# Design review: a minibinder against Streptomyces haloacid dehalogenase type II

The target is a type II haloacid dehalogenase from Streptomyces.

Target sequence: MTAPAASRVAAVPRVARSRRRFRIIEQAAVHVVDGLSHREVHPDVPDGVRALRERGFRLVTMTNGSSDLSKRLLGRAGLADCFESHLDASGPQRWKPAQAAYQYVVEQVGVRLDEAVLVAVHPWDVDGAQRAGLGGAWLRRDAADYPQVMLPPTYTVGNLRELAETLA

Starting binder: MLSKKFDPNSPEMAEAFREASKELSEREYDPDSPETKTFQAFSDAYTFATGGMPDSIFIVRRKR

Predicted structure:
Amino acid sequence: MTAPAASRVAAVPRVARSRRRFRIIEQAAVHVVDGLSHREVHPDVPDGVRALRERGFRLVTMTNGSSDLSKRLLGRAGLADCFESHLDASGPQRWKPAQAAYQYVVEQVGVRLDEAVLVAVHPWDVDGAQRAGLGGAWLRRDAADYPQVMLPPTYTVGNLRELAETLA
Amino acid sequence: MLSKKFDPNSPEMAEAFREASKELSEREYDPDSPETKTFQAFSDAYTFATGGMPDSIFIVRRKR
């Protein structure tokens, strides 16, 4: 009769917050998904990817989305031969930023965690990779700041060619 | 009109995506749930809208 028992109510805030976040995501998805299959990658991507390959780097993608889409978009850009594989969460059965997702990728490539660098536009992905033991490159597309609560990126670059030059 | 309610570069959208990604990463993997399917579609679209590329790229020098 007093405040609800902790065991019955304590988990409720998480569920309620989750549903609110997913409603926001659903509304946003309606607006951003349209036309995705017709989009071209950013102009720096083909140049940067080829520069990385020319310098001897091996490349793999990992997405919380669909690896099929990754393959199609990069293939349309002429980059099919540049990547060893395109991975998604179905492989490790874990989502980024869970450490197991990053560990899975380096296991597939056959290297140590500290021999890989993740490049991504989302700070939380760069942070997750670095917490898992990888290097992290933040690809900064706009003037936004990198959150101070996250591990600072190993590299901050404005495009992938700059990254290829930095890593060489 | 509805496009004005959504700005892929807004701090609010970035925060929502970050929180959803973290929360989903803490759950058991469930590829068939509506939440999972919605998140996957949004992840692809949002990452492409903000970065112009598929999600993250792992860069490795050599196989041992």
């Amino acid at each position: 009769m007093t405040a609800p028992a902790a065991s019955r109510v304590a988990a409720v805030p998480r569920v309620a917050r989750s549903r609110r976040r997913f409603r926001i995501i659903e509304q946003a998805a309606v607006h951003v998904v349209d036309g995705l299959s017709h989009r071209e990658v950013h102009p720096d991507v083909p140049d940067g990817v080829r520069a990385l390959r020319e310098r001897g780097f091996r490349l793999v993608t990992m997405t919380n989305g669909s690896s099929d889409l990754s393959k199609r978009l990069l293939g349309r850009a002429g980059l099919a031969d540049c990547f060893e594989s395109h991975l998604d969460a179905s492989g490790p059965q874990r989502w980024k930023p869970a450490q197991a997702a990053y560990q899975y990728v380096v296991e597939q490539v056959g290297v140590r965690l500290d021999e890989a660098v993740l490049v991504a536009v989302h700070p939380w992905d760069v942070d997750g990779a670095q917490r898992a033991g990888l290097g992290g490159a933040w690809l900064r597309r706009d003037a936004a700041d990198y959150p101070q609560v996250m591990l600072p990126p190993t590299y901050t670059v404005g495009n992938l060619r700059e990254l290829a030059e930095t890593l060489a | 009109m509805l496009s004005k309610k959504f700005d892929p570069n807004s701090p609010e959208m970035a925060e929502a995506f970050r929180e959803a990604s973290k929360e989903l990463s803490e759950r058991e993997y469930d590829p068939d749930s509506p939440e999972t399917k919605t998140f996957q579609a949004f992840s692809d679209a949002y990452t492409f809208a903000t970065g112009g590329m598929p999600d993250s790229i792992f860069i490795v020098r050599r196989k041992r």

All structures and effects described here come from computation, not from experiment.

## Trial 1: E19T and D55A

With E19T and D55A, predicted affinity rises over the starting binder, and this design becomes the template. Binder Asp55 forms a salt bridge with target Lys96 and hydrogen bonds with Thr63 and Asn64, but lies near the like charge of Asp125. Alanine simply rests against target Thr61 and Thr63. In the binder's first helix, Thr19 replaces a salt bridge to target Arg21 with a hydrogen bond. Relief of charge repulsion may explain the gain, though neither swap is tested alone.

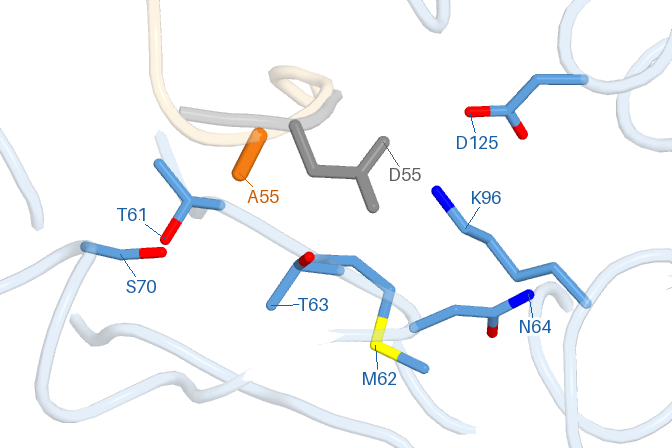
D55A near target Thr63, Lys96 and Asp125, with the old side chain gray, the new one orange and target residues blue. The close-ups each come from a single predicted structure, whose polar contacts are dashed; some don't hold up in repeat predictions, and the text doesn't count them.

## Trial 2: K4E, T38G and A55D

K4E, T38G and A55D are predicted to destabilize the complex greatly. Binder Asp55 again sits near target Asp125, while position 4 has no steady contact before or after. In the binder's second helix, Gly38 gives up threonine's packing against target Ile25 and Glu26 and may also loosen the helix.

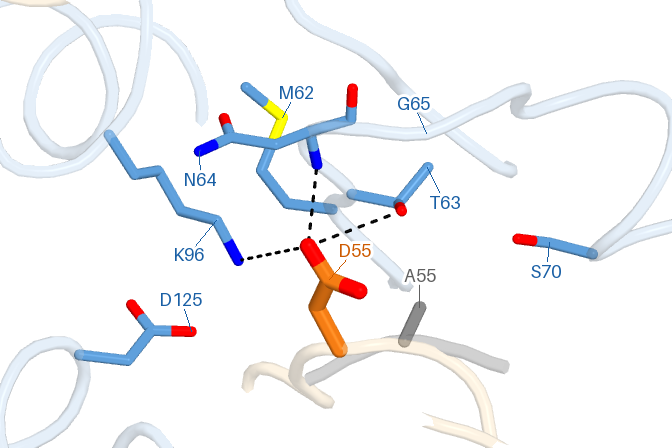
A55D beside target Thr63, Lys96 and Asp125.

## Trial 3: A16I and Q40R

A16I with Q40R leaves predicted affinity about level, so the template stays. Binder Ile16 meets target Ile25, which alanine only grazes. Binder Arg40 keeps glutamine's contact with target Trp95, adding a hydrogen bond to the Gly65 backbone and a salt bridge to Asp88. These additions bring no evident benefit.

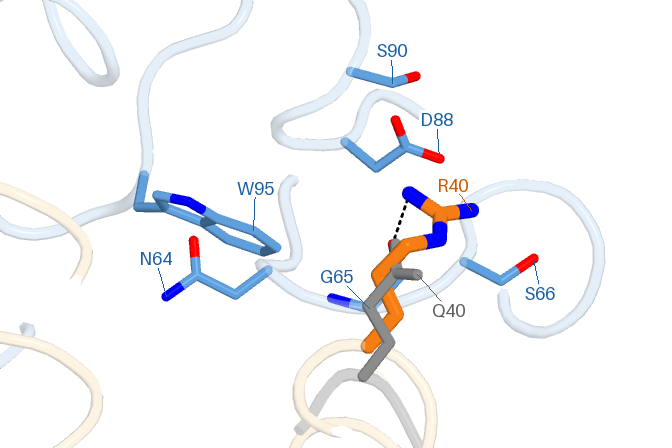
Q40R with target Gly65, Asp88 and Trp95.

## Trial 4: T19E, S21A and Q40R

The combination of T19E, S21A and Q40R is comparable to the template by the score and is not kept. Binder Glu19 regains its salt bridge to target Arg21, binder Ala21 still touches target Trp124, and binder Arg40 again bonds to target Gly65. The apparent tolerance at position 19 suggests that D55A matters more in trial 1.

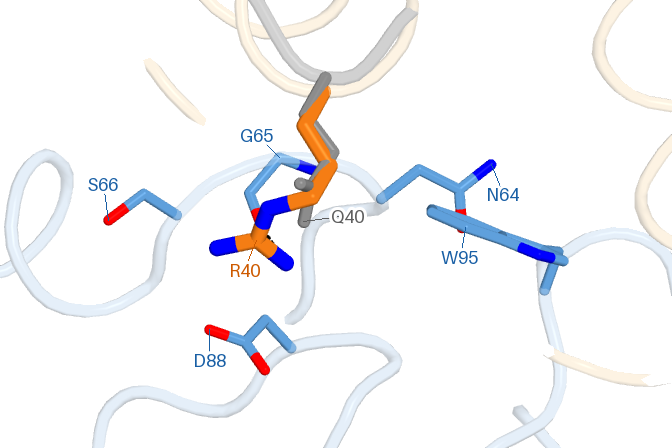
Q40R alongside target Gly65 and Trp95.

## Trial 5: R18W and F42M

The design with R18W and F42M is expected to be a weaker binder. Binder Trp18 touches target Trp124 and Met150, as arginine does. Binder Phe42 lies against Ile25 and Ala28 on a target helix, whereas methionine finds no lasting contact. Losing that nonpolar packing is a plausible cause.

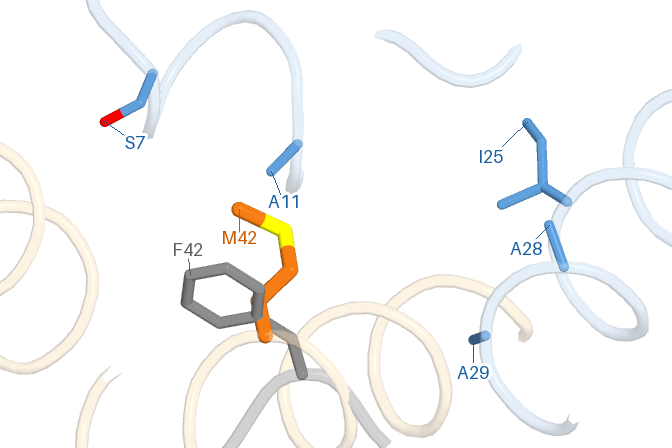
F42M near target Ile25, Ala28 and Ala29.

## Trial 6: F17L, E35Q and S56Y

Predicted affinity falls sharply with F17L, E35Q and S56Y. Binder Leu17 and Gln35 retain their predecessors' partners. On the binder's strand, Tyr56 keeps the backbone pairing with target Met62 but loses serine's additional hydrogen bonds to Met62 and Lys96. Its ring reaches target Val119 through His122, possibly crowding a site better suited to a small polar group.

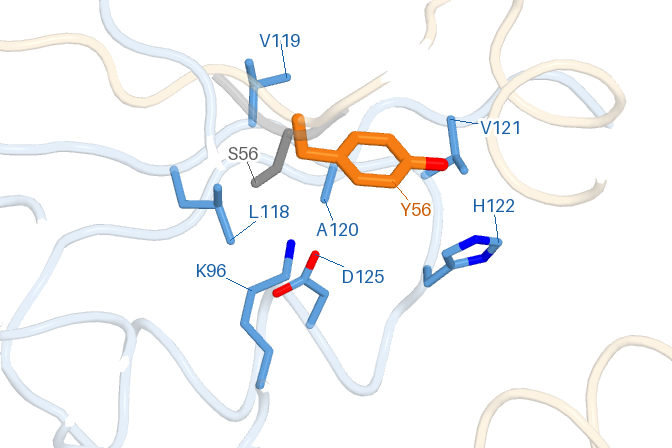
S56Y among target Lys96, Ala120 and His122.

## Trial 7: R18K, S21R and F58L

Together, R18K, S21R and F58L are far inferior by the score. Binder Lys18 loses arginine's hold on target Trp124 and Met150, while binder Arg21 brings bulk and charge beside target Pro97 and Trp124. Binder Leu58 exchanges phenylalanine's contacts with target Met62, Tyr102, Leu118 and Leu134 for Val60 and Ala116. Any of these could contribute.

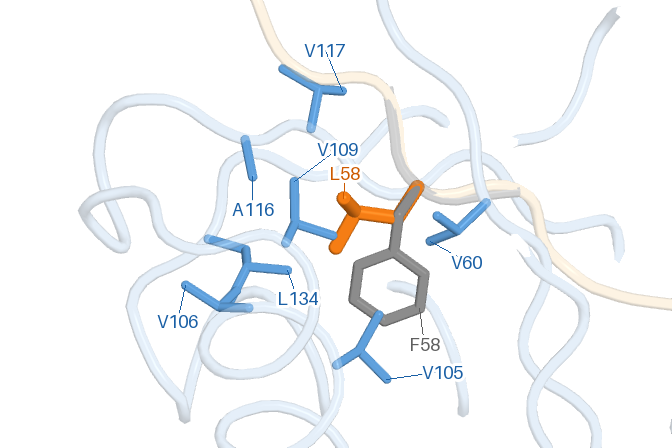
F58L with target Val60, Val105, Ala116 and Leu134.

## Trial 8: F42N and A55S

F42N and A55S are predicted to destabilize the complex. Binder Asn42 still reaches target Ile25, and now Glu26 and Ala29, but loses Ala28. Binder Ser55 keeps target Thr63 and loses Thr61. Both swaps introduce polar groups that gain no hydrogen bond to the target, which may make them costly to bury.

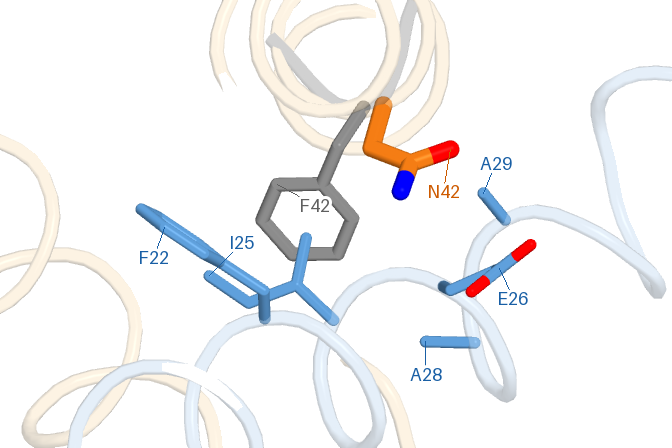
F42N beside target Ile25, Glu26 and Ala29.

## Trial 9: A16I, D44I and M53I

With A16I, D44I and M53I, the design is expected to be a stronger binder and becomes the template. In the second helix, binder Ile44 gives up aspartate's hydrogen bond to target Ser66, keeps Gly65 and Leu69, and adds Ser70 and Leu73. Binder Ile16 settles against target Arg21, Ile24 and Ile25, while binder Ile53 retains target Val45 but loses Leu139. Replacing a charge beside leucines with a hydrophobic group is a likely benefit, although D44I is not isolated.

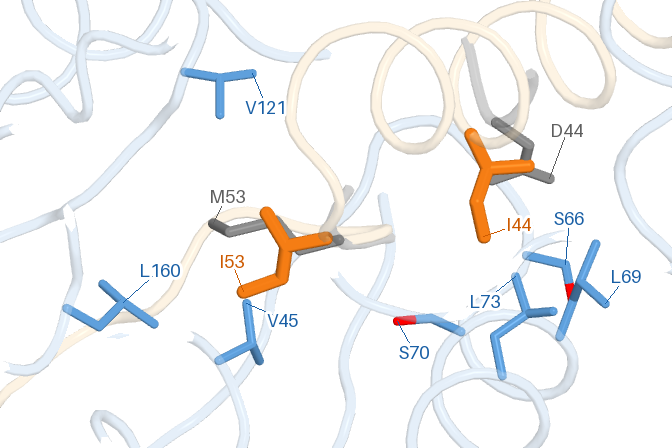
D44I and M53I with target Val45, Leu69, Ser70 and Leu73.

## Trial 10: V60W and R62D

V60W and R62D make little difference to predicted affinity and are not carried forward. At the strand's end, binder Trp60 preserves valine's contacts and spreads over target Arg58, Leu59, Val60 and Glu84. Binder Asp62 turns a contact with target Arg58 into a salt bridge. Packing lost elsewhere may offset these gains.

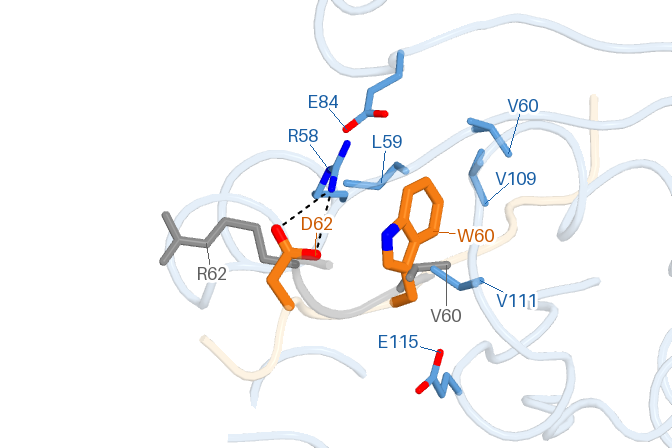
V60W and R62D near target Arg58, Glu84 and Val109.

## Trial 11: R18I, T19Y and P54L

R18I, T19Y and P54L are expected to give a much weaker binder. Binder Ile18 loses target Met150, and binder Tyr19 stays against target Arg21. In the loop before the strand, binder Leu54 keeps target Ser70 and Leu73 but loses Leu74. Proline's rigidity may help shape that loop.

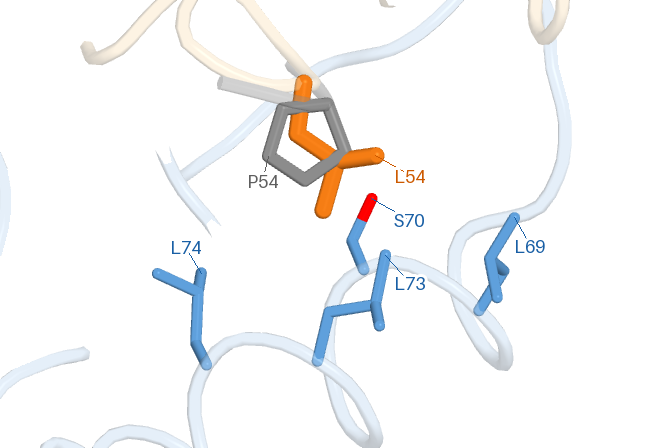
P54L beside target Ser70, Leu73 and Leu74.

## Trial 12: S21A and I59V

With S21A and I59V, the predicted stability of the complex is about unchanged, and the template stands. Binder Ala21 meets target Trp124 as serine does, so the hydroxyl seems dispensable. Binder Val59 loses target Val119 and Leu163 but keeps Leu52, Phe57, Leu59 and Leu167, apparently enough of this hydrophobic pocket.

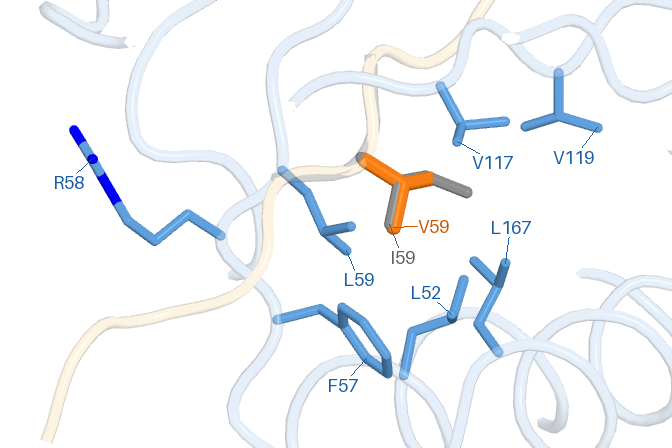
I59V among target Leu52, Phe57, Val119 and Leu167.

## Trial 13: F48E and A55D

Under F48E and A55D, predicted affinity falls steeply. Binder Phe48 spans target Leu36, Arg39, Glu40, Val41 and Leu73, whereas glutamate manages only Leu36 and a backbone hydrogen bond to Arg39. Binder Asp55 again approaches target Asp125. Lost packing and charge repulsion probably combine.

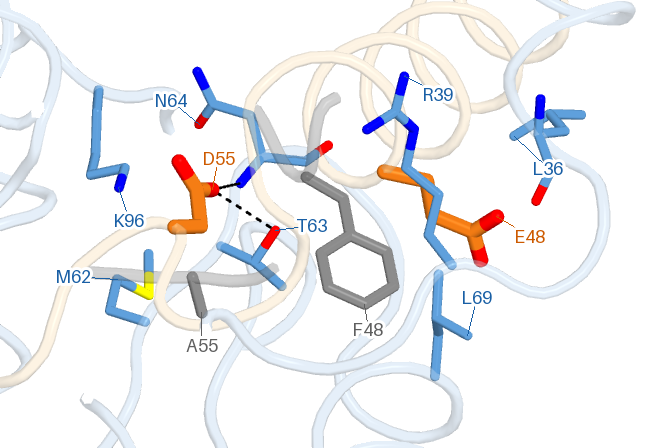
F48E and A55D with target Leu36, Arg39, Thr63 and Lys96.

## Trial 14: F6L, I44Y and A45D

F6L, I44Y and A45D are predicted to destabilize the complex severely. Binder Leu6 loses phenylalanine's contacts with target Ala28, His31 and Val32. Binder Tyr44 adds hydrogen bonds to target Leu69 and Ser70 but may be too bulky. Binder Asp45 gains a salt bridge to target Arg39, yet places a charge against nonpolar Val32 and Leu36, probably at a cost.

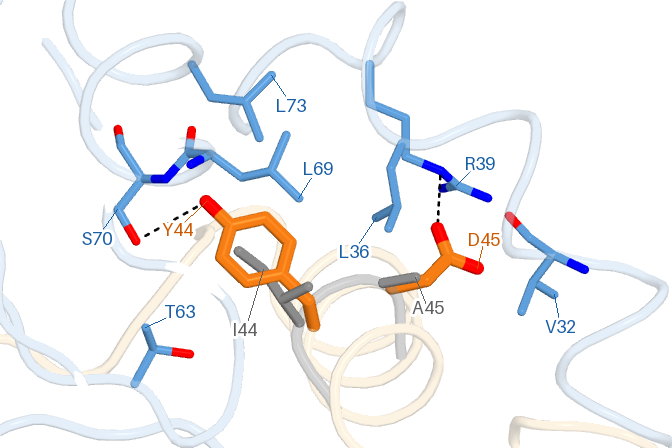
I44Y and A45D near target Val32, Leu36, Arg39 and Ser70.

## Trial 15: F58V and I59V

The F58V and I59V design is roughly equal by the score and is not adopted. Binder Val58 retains only target Val105 and Leu118 from phenylalanine's broad pocket, and binder Val59 again loses target Val119 and Leu163. Both keep their backbone pairing. Valine's preference for strands may compensate for the reduced packing.

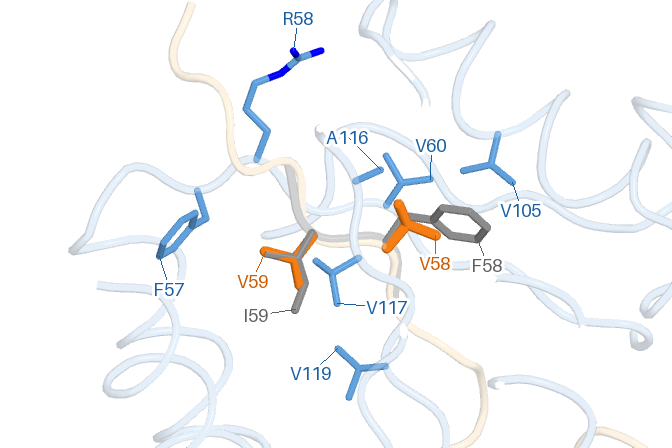
F58V and I59V with target Phe57, Val60, Val105 and Val117.

## Trial 16: Q40F and A45Q

Q40F with A45Q is far inferior by the score. Binder Phe40 keeps target Trp95 and adds Asn64, Gly65 and Ser66. Binder Gln45 touches target Val32, Val33 and Leu36, just as alanine does. The contacts do not explain the drop, though a larger polar residue may fit that nonpolar patch poorly.

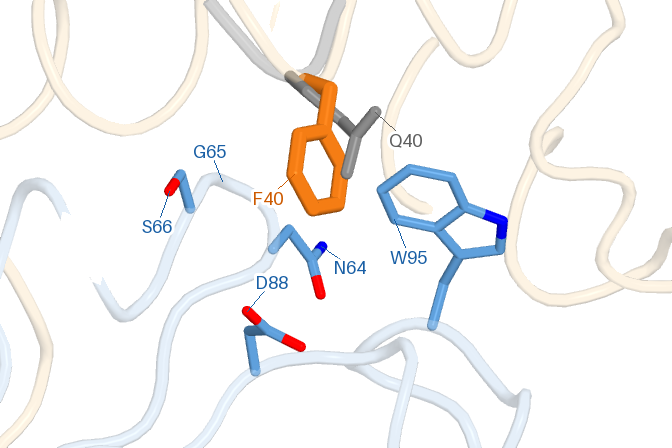
Q40F beside target Asn64, Gly65, Ser66 and Trp95.

## Trial 17: F42M, G51F and F58L

Predicted affinity falls with F42M, G51F and F58L. Binder Met42 loses target Ile25 and Val32, and binder Leu58 again gives up much of its pocket. Binder Phe51 keeps glycine's backbone bond to target Arg141 and adds Ala120, Val121, Leu139 and Leu160. Because valine is tolerated at binder position 58, losing that ring is unlikely to be the whole explanation.

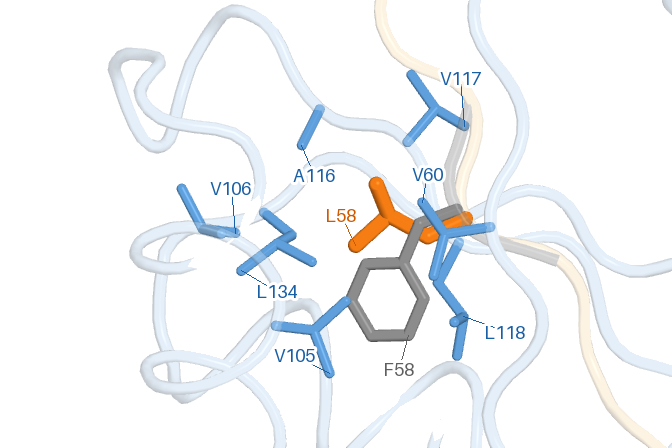
F58L among target Val105, Ala116, Leu118 and Leu134.

## The final design: A16I, E19T, D44I, M53I and D55A

The template from trial 9 is the best overall and is expected to be a much stronger binder than the starting design.

Final binder: MLSKKFDPNSPEMAEIFRTASKELSEREYDPDSPETKTFQAFSIAYTFATGGIPASIFIVRRKR

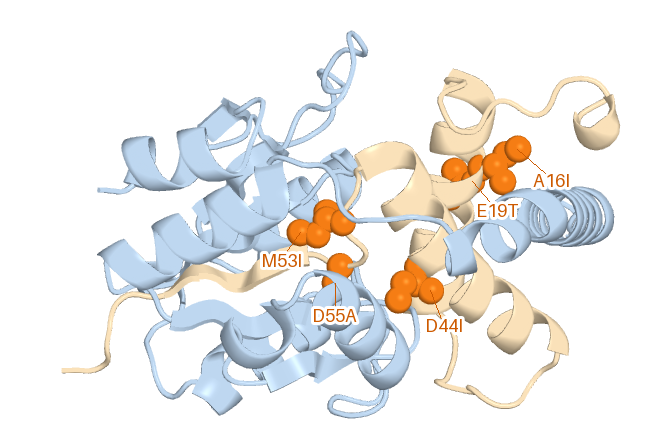
The final complex, with the target pale blue, the binder pale orange and side chains that differ from the start as orange spheres.

## What this target wants

The predictions favor a binder strand, Ser56 to Val60, that pairs with the backbone of target Arg58, Val60, Met62, Val117 and Val119. Binder positions 57 to 60 are hydrophobic, with latitude in size: valines at 58 and 59, or tryptophan at 60, appear in designs that hold level. Leading into this stretch, the favored binder residues are rigid Pro54, uncharged Ala55 and small, polar Ser56.

On the binder's second helix, the predictions favor phenylalanine at 42 and 48, isoleucine at 44 against target Leu69 and Leu73, and alanine at 45 against target Val32 and Leu36. Binder Phe6 and Arg18 also seem worth keeping, while position 19 accepts threonine or glutamate and position 21 serine or alanine.

Because the swaps come in groups, individual preferences remain inferences. On that basis, the predictions favor avoiding aspartate at binder position 55, larger polar residues at 45, tyrosine at 56, leucine at 58 and loss of the rings at 42 and 48.